# Substitutions in a nanobody against an NTF2-related export protein

The target was an NTF2-related export protein from Malacalcyonacea.

Target sequence: MASKQESRKLLAEQASQSGEEFIQLYYDTFDKRRHVVSKLYSDASSLVWNGHHIKGSDKLNEFFVSLPTTVHNIYSMDCQPVSERAVPGSTTIAVFVGGTVEYEDNKPKIFSQNFVLTAEGKVWKVVSDCFRITT

Starting nanobody, numbered sequentially rather than by an antibody scheme: QVQLVESGGGLVQPGRSLRLSCAASGYTFIIQYMAWYRQAPGKQRELVASIILGEYPDYADSVKGRFTISRDNGKNTVYLQMNSLKPEDTAVYYCNVGYGRYWGQGTQVTVSS

Folding the sequences together gives this model.
Amino acid sequence: MASKQESRKLLAEQASQSGEEFIQLYYDTFDKRRHVVSKLYSDASSLVWNGHHIKGSDKLNEFFVSLPTTVHNIYSMDCQPVSERAVPGSTTIAVFVGGTVEYEDNKPKIFSQNFVLTAEGKVWKVVSDCFRITT
Amino acid sequence: QVQLVESGGGLVQPGRSLRLSCAASGYTFIIQYMAWYRQAPGKQRELVASIILGEYPDYADSVKGRFTISRDNGKNTVYLQMNSLKPEDTAVYYCNVGYGRYWGQGTQVTVSS
């Protein structure tokens, strides 16, 4: 039986590892297998993309496939678990990303993106996503 | 500590089948990307198959239609079903999780008459 401090440390380490893997998977999928990206999202999830609200799996897929070819480069990432008190009965992590995105032949643009991930069975799903180009 | 243990390799005749398994332990309880690579003597390690979310496989052209990657949803185990094996499939097969972060020790597959 681990102490409360040891349990929090283990959870933080697992969140960091899971967040790193999620970010690699997410942007690799976005750049190379765009038609799969919406499957990384929970059915009830929502996206705020540069201030525009997009909800629902079908709408997310339509939006993602409408974007030009992208190349993402990630420069910074932070991951942390979200307290069970905040999200009872669920395993939840928050992921904060900074980097650049290139759309086809355009110059790289600076972006930030924040995810809230929750465990659904044996996979992480996005329940909330906020993306902004910060130039 | 993350450990990956591959099994199921061996010596088989052309046209036969093998099923490789990779059991992951010590990893986070949520694994979303799993892959099989192979390396023949004197060649670079190459991707054979990958699977996203246990549901979305992708394959190298050389193995499409013959190999099937799958994941046991209740376990941290990935499989590679290899049918219609050819001498060209002879290699050490490696399991990968964590997008290149963790590798197994490899299992030898030899296809010869």

Every structure and binding outcome described here was computed, not measured.

## 1. Ile52Pro and Tyr99Arg

The binder's Ile52, in CDR2, packed against target Leu25 and Arg33. Its Tyr99, in CDR3, lay on the target's helical Gln24, Leu25 and Asp28, hydrogen-bonding to the last. Carrying both substitutions, the binder was predicted to bind far more weakly than the starting design, which remained the template. No reliable pose emerged. Arginine could in principle pair with Asp28, but may have replaced the flat ring poorly, and proline may have distorted CDR2.

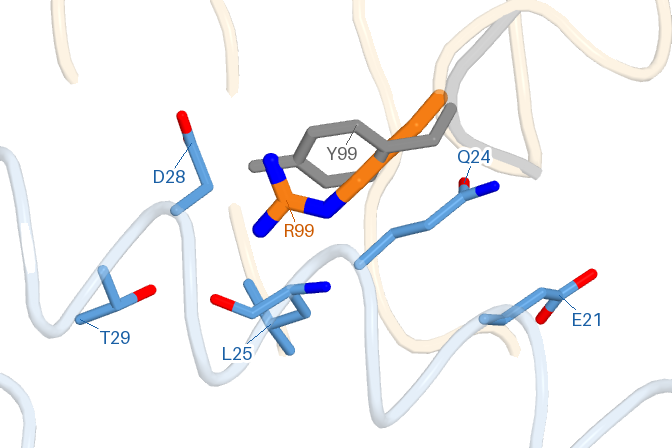
Tyr99Arg laid onto the earlier pose near target Gln24, Leu25 and Asp28, with the old side chain gray, the new orange and target residues blue. Throughout, dashed lines are the polar contacts of just the one model drawn; some don't hold up in repeat predictions, and the text doesn't count them.

## 2. Tyr99Arg and Tyr102Trp

Tyr99Arg returned alongside a substitution of binder Tyr102, which hydrogen-bonded to target Gln17. Set against the template, the variant's predicted binding was far inferior. Again it could not be placed with confidence. The shared Tyr99Arg was the natural suspect, although tryptophan also lacks Tyr102's hydroxyl.

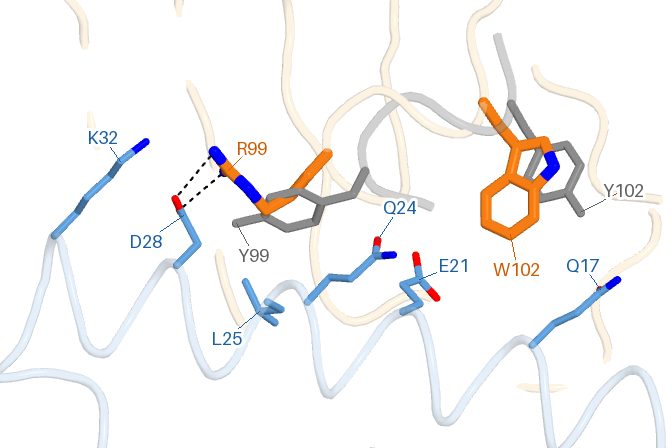
Tyr99Arg and Tyr102Trp near target Gln17, Gln24, Leu25 and Asp28.

## 3. Ile30Leu

Binder Ile30, in CDR1, rested on target Ala119, Lys122, Val123 and Trp124. Ile30Leu improved predicted binding and entered the template. Leucine touched only Lys122 and Val123, but formed a backbone-to-backbone hydrogen bond with Lys122. Moving the side-chain branch away from the main chain probably let the backbones approach.

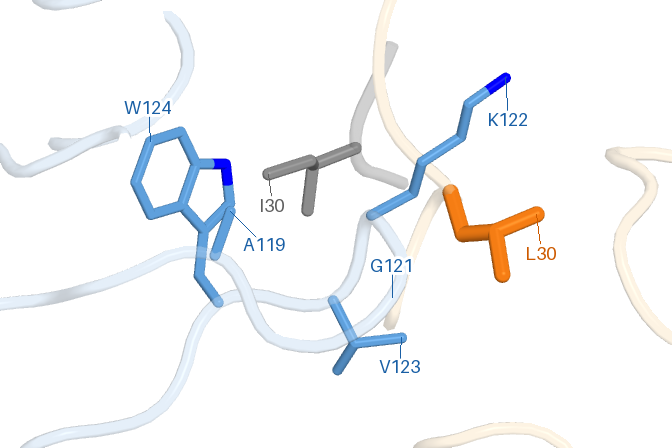
Ile30Leu beside target Ala119, Lys122, Val123 and Trp124.

## 4. Phe29Ile and Tyr99Asn

Binder Phe29 packed on target Ala119, Lys122 and Trp124, while Tyr99 held the helix around target Asp28. With both substituted, the binder was expected to be severely impaired relative to the template. No dependable pose was found. Both substitutions removed aromatic rings, so lost packing at either site could have been responsible.

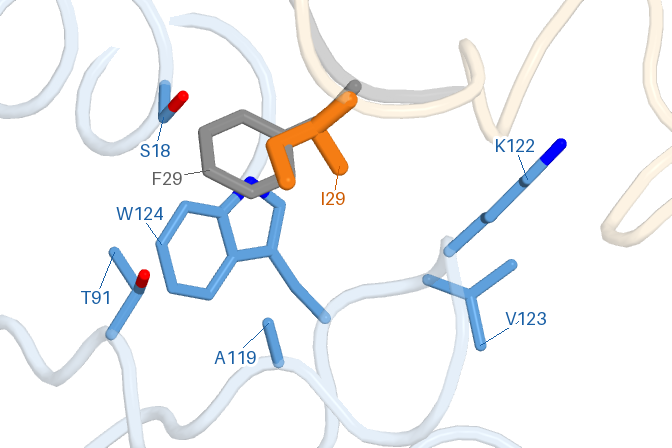
Phe29Ile near target Ala119, Lys122 and Trp124.

## 5. Tyr27His and Leu53Met

Binder Tyr27 lay against target Glu21 and hydrogen-bonded to it, and binder Leu53 touched target Lys39 and Leu40. The variant's computed binding proved inferior to the template's. His27 bonded to target Gln14 instead, while Met53 kept leucine's partners and added Val123. Binder Leu30 regained some packing but lost its backbone bond to Lys122, a loss that may have outweighed the gains.

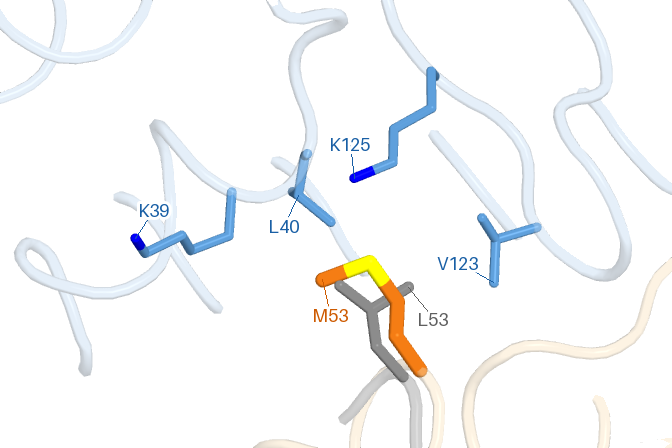
Leu53Met beside target Lys39, Leu40 and Val123.

## 6. Gln32Phe and Ile52Tyr

Binder Gln32 contacted target Val123 and Trp124, hydrogen-bonding to the latter's backbone. Binder Ile52 now sat against target Leu25, Arg33 and Val36. Together the substitutions greatly weakened predicted binding. The pose was too uncertain to read, but two added rings may have crowded the surface around Leu25.

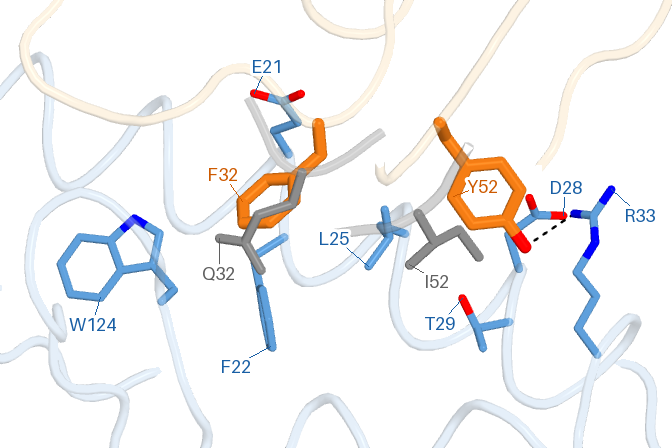
Gln32Phe and Ile52Tyr near target Phe22, Leu25, Arg33 and Trp124.

## 7. Phe29Leu and Arg101Leu

Binder Phe29 lay by target Trp124, and Arg101, in CDR3, formed a salt bridge with target Glu20. Carrying two new leucines, the binder was modelled as much poorer than the template. Leu29 made no lasting contact, Leu101 merely packed on target Glu21, and Leu30's backbone bond disappeared. Leucine seemed too small to replace the ring and could not replace the charge.

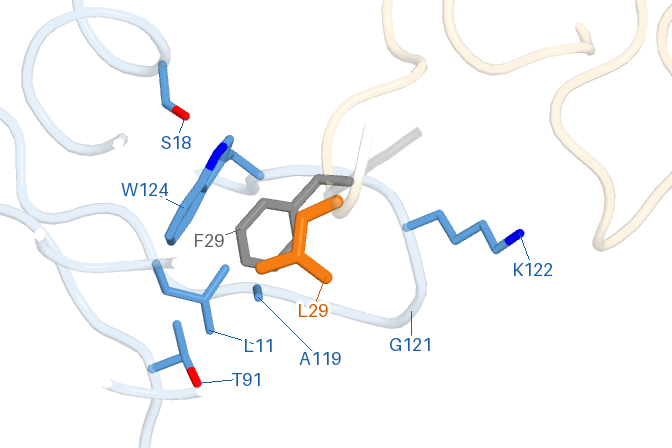
Phe29Leu near target Ala119, Lys122 and Trp124.

## 8. Tyr27Arg and Gln32Phe

These substitutions replaced the binder side chains that hydrogen-bonded to target Glu21 and to the backbone of target Trp124. Compared with the template, predicted binding was far inferior. No convincing pose remained to explain why, though giving up both CDR1 bonds together may have unsettled the loop.

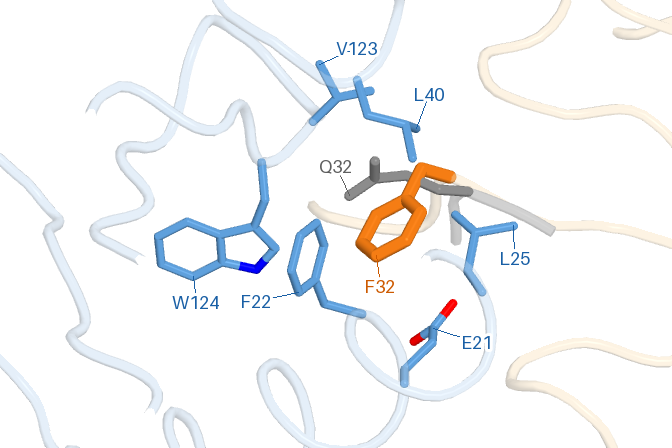
Gln32Phe near target Glu21, Phe22, Leu25 and Trp124.

## 9. Gln32Val and Arg101Val

Valines replaced binder Gln32, which reached target Trp124, and binder Arg101, the partner of target Glu20. The pair sharply weakened computed binding. The complex could not be modelled reliably. Valine is short and nonpolar, so it probably removed both polar interactions while offering little packing in return.

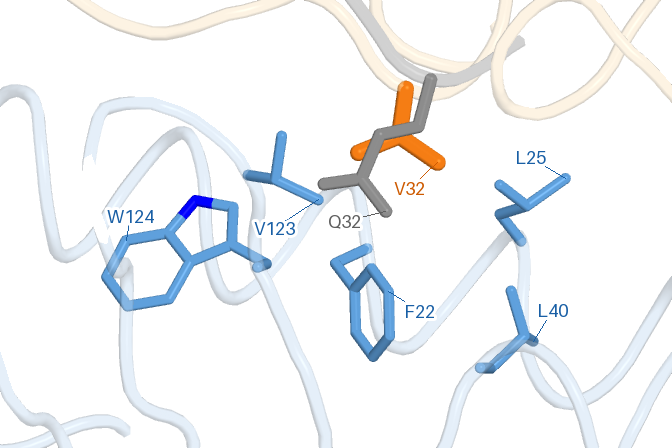
Gln32Val near target Leu25, Val123 and Trp124.

## 10. Phe29Tyr and Ile52Ala

Binder Phe29 touched target Ala119, Lys122 and Trp124, and binder Ile52 touched target Leu25, Arg33 and Val36. With both substitutions, predicted binding was essentially unchanged, and the template was kept. Tyr29 retained the ring's contacts and added target Ser18, whereas Ala52 only grazed Leu25 and Arg33. Binder Gln32 moved from Trp124 to Leu25, and binder Tyr56 gained a hydrogen bond to target Lys39. Position 29 apparently accepted another aromatic and position 52 a smaller residue, although gains may have masked losses.

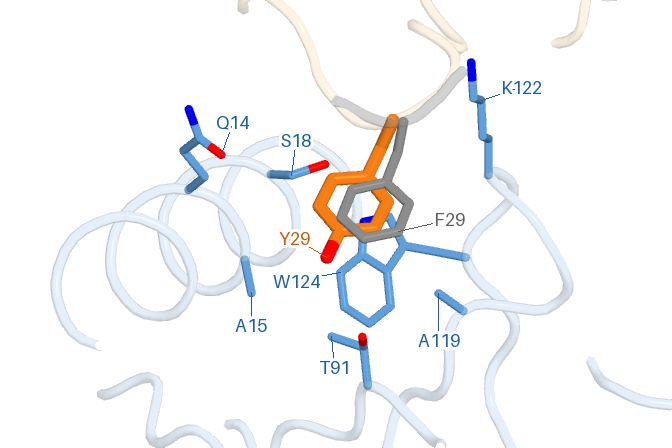
Phe29Tyr beside target Ser18, Ala119, Lys122 and Trp124.

## 11. Ile52Asp and Asp58Tyr

Binder Ile52 and Asp58 both contacted target Arg33, in a loop. Set against the template, the variant was predicted to be far inferior. It yielded no trustworthy pose. A carboxylate beside the nonpolar target Leu25 and Val36 may have been costly, as may losing the original one near Arg33.

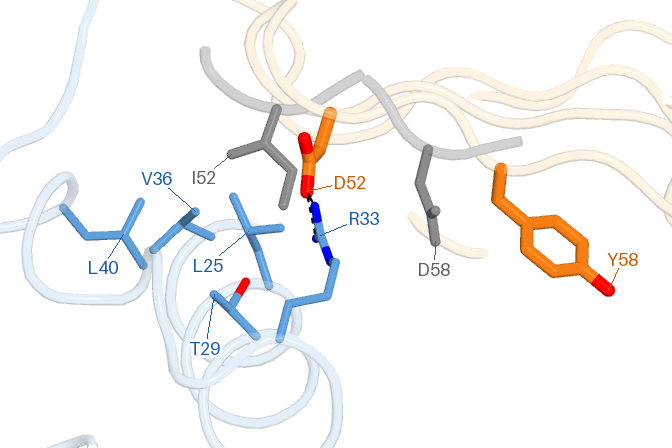
Ile52Asp and Asp58Tyr near target Leu25, Arg33 and Val36.

## 12. Ile31Pro and Gln32Phe

Binder Ile31 had no persistent target contact, while Gln32 leaned on target Val123 and Trp124. The substitutions improved predicted binding, and both joined the template.

Pro31 only brushed target Glu21, but Phe32 nestled among Glu21, Phe22, Leu25, Leu40 and Trp124, a largely hydrophobic pocket well suited to a ring. The backbones of binder Phe32 and Tyr33 hydrogen-bonded to Glu21, which binder Tyr27 released. Gln32Phe had fared badly in steps 6 and 8, so either proline shaped the loop to present the ring or the earlier companion substitutions did the harm.

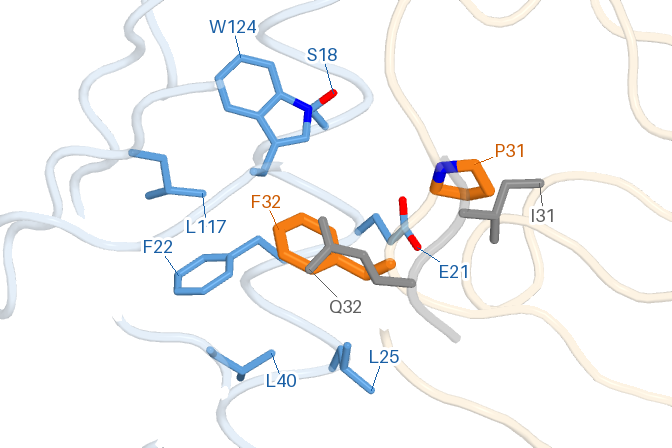
Gln32Phe and Ile31Pro beside target Glu21, Phe22, Leu25, Leu40 and Trp124.

## 13. Tyr33His and Leu53Gln

Binder Tyr33 packed on target Leu25 besides bonding to Glu21, and binder Leu53 packed on target Leu40. Carrying these substitutions, the binder was predicted to be greatly impaired relative to the new template. His33 scarcely reached Glu21, Gln53 hydrogen-bonded to the backbone of target Trp124, and binder Phe32 lost Leu40. More polar residues seemed a poor exchange for nonpolar cover around the pocket.

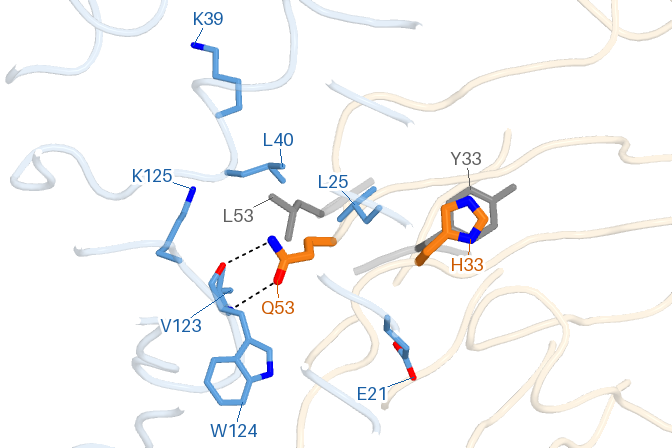
Leu53Gln and Tyr33His near target Glu21, Leu25, Leu40 and Trp124.

## 14. Ile52Arg and Leu53Thr

Binder Ile52 and Leu53 rested on target Leu25 and Leu40, respectively. The variant's modelled binding fell far below the template's. Arg52 kept Leu25 and formed a salt bridge with target Asp28, but came close to the positive target Arg33. Thr53 made only glancing contacts, Phe32 again lost Leu40, and Leu30's backbone bond broke. Repulsion and looser packing probably outweighed the salt bridge.

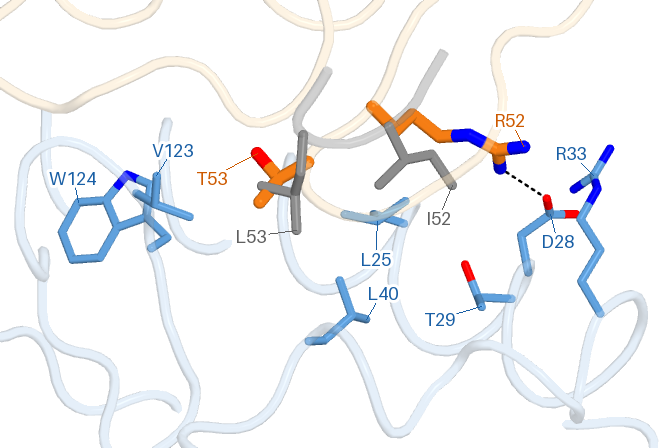
Ile52Arg and Leu53Thr near target Leu25, Asp28, Arg33 and Leu40.

## 15. Phe29Leu and Tyr56Gln

Binder Phe29 now touched target Thr91, Ala119, Lys122 and Trp124. Binder Tyr56 packed on target Val36 and Lys39, its backbone bonding to Arg33. The substitutions weakened predicted binding by a wide margin. No clear pose resulted. As in steps 4 and 7, an aliphatic residue at position 29 accompanied a large loss, though losing Tyr56's ring may also have mattered.

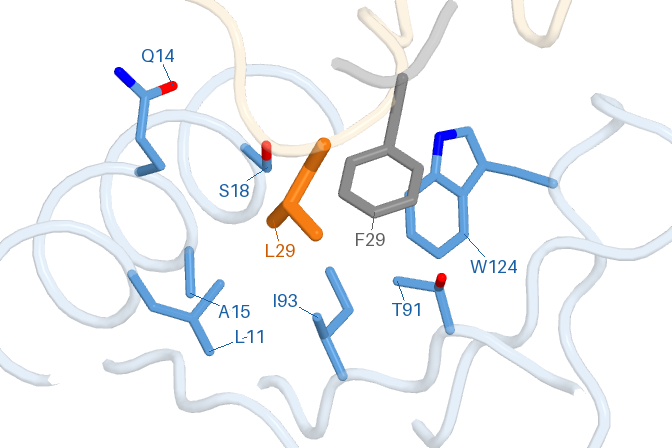
Phe29Leu near target Leu11, Ala15, Thr91 and Trp124.

## 16. Thr28Ile and Met34Glu

Binder Thr28 hydrogen-bonded to target Gln14, while binder Met34 had no stable contact. With both substitutions, the binder was predicted to improve on the template, and both were kept. Ile28 packed on target Leu10, Leu11 and Gln14, bonding to Gln14 through its backbone. Binder Phe29 gained target Gln14 and Ala15, though Tyr56 lost its bond to Arg33. Covering the helix's leucines plausibly helped, but Glu34, still off the interface, had no separate test.

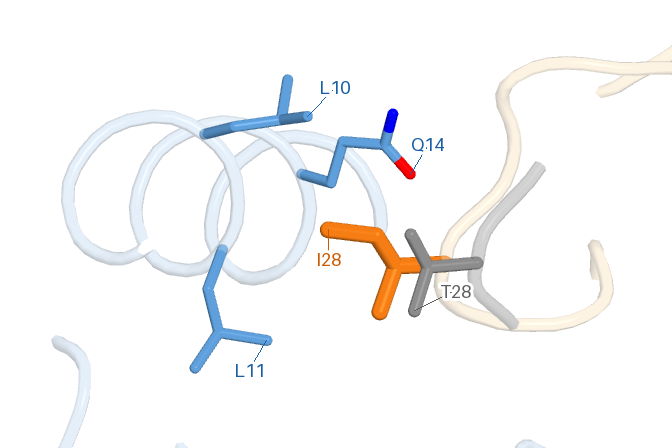
Thr28Ile beside target Leu10, Leu11 and Gln14.

## What the target wants from a binder

The best design carried Thr28Ile, Ile30Leu, Ile31Pro, Gln32Phe and Met34Glu. It had a confidently modelled interface and was predicted to bind far better than the starting nanobody.

Final sequence: QVQLVESGGGLVQPGRSLRLSCAASGYIFLPFYEAWYRQAPGKQRELVASIILGEYPDYADSVKGRFTISRDNGKNTVYLQMNSLKPEDTAVYYCNVGYGRYWGQGTQVTVSS

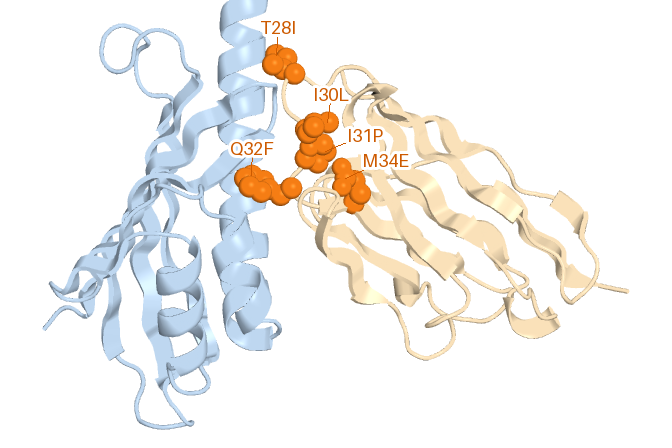
The final complex, with the target pale blue, the binder pale orange and side chains differing from the start as orange spheres.

The predictions favor a largely hydrophobic CDR1: isoleucine at 28 against target Leu10 and Leu11, an aromatic at 29 near Ala119 and Trp124, and leucine at 30 with its backbone bonded to Lys122. Phenylalanine at 32, accompanied by Pro31, suited the pocket lined by target Phe22, Leu25, Leu40 and Trp124.

Around that core, they favor keeping binder Tyr33 and a modest nonpolar residue at 52 on target Leu25, Leu53 on Leu40, and Tyr56 on Val36 and Lys39. In CDR3, Tyr99, Arg101 and Tyr102 supplied polar partners for target Asp28, Glu20 and Gln17, respectively.

They argue against aliphatic residues at 29, charge, proline or a bulky ring at 52, polar residues at 53, and removing Tyr99 or Arg101. Only Ile30Leu was tested alone, so the other preferences remain inferences from paired substitutions.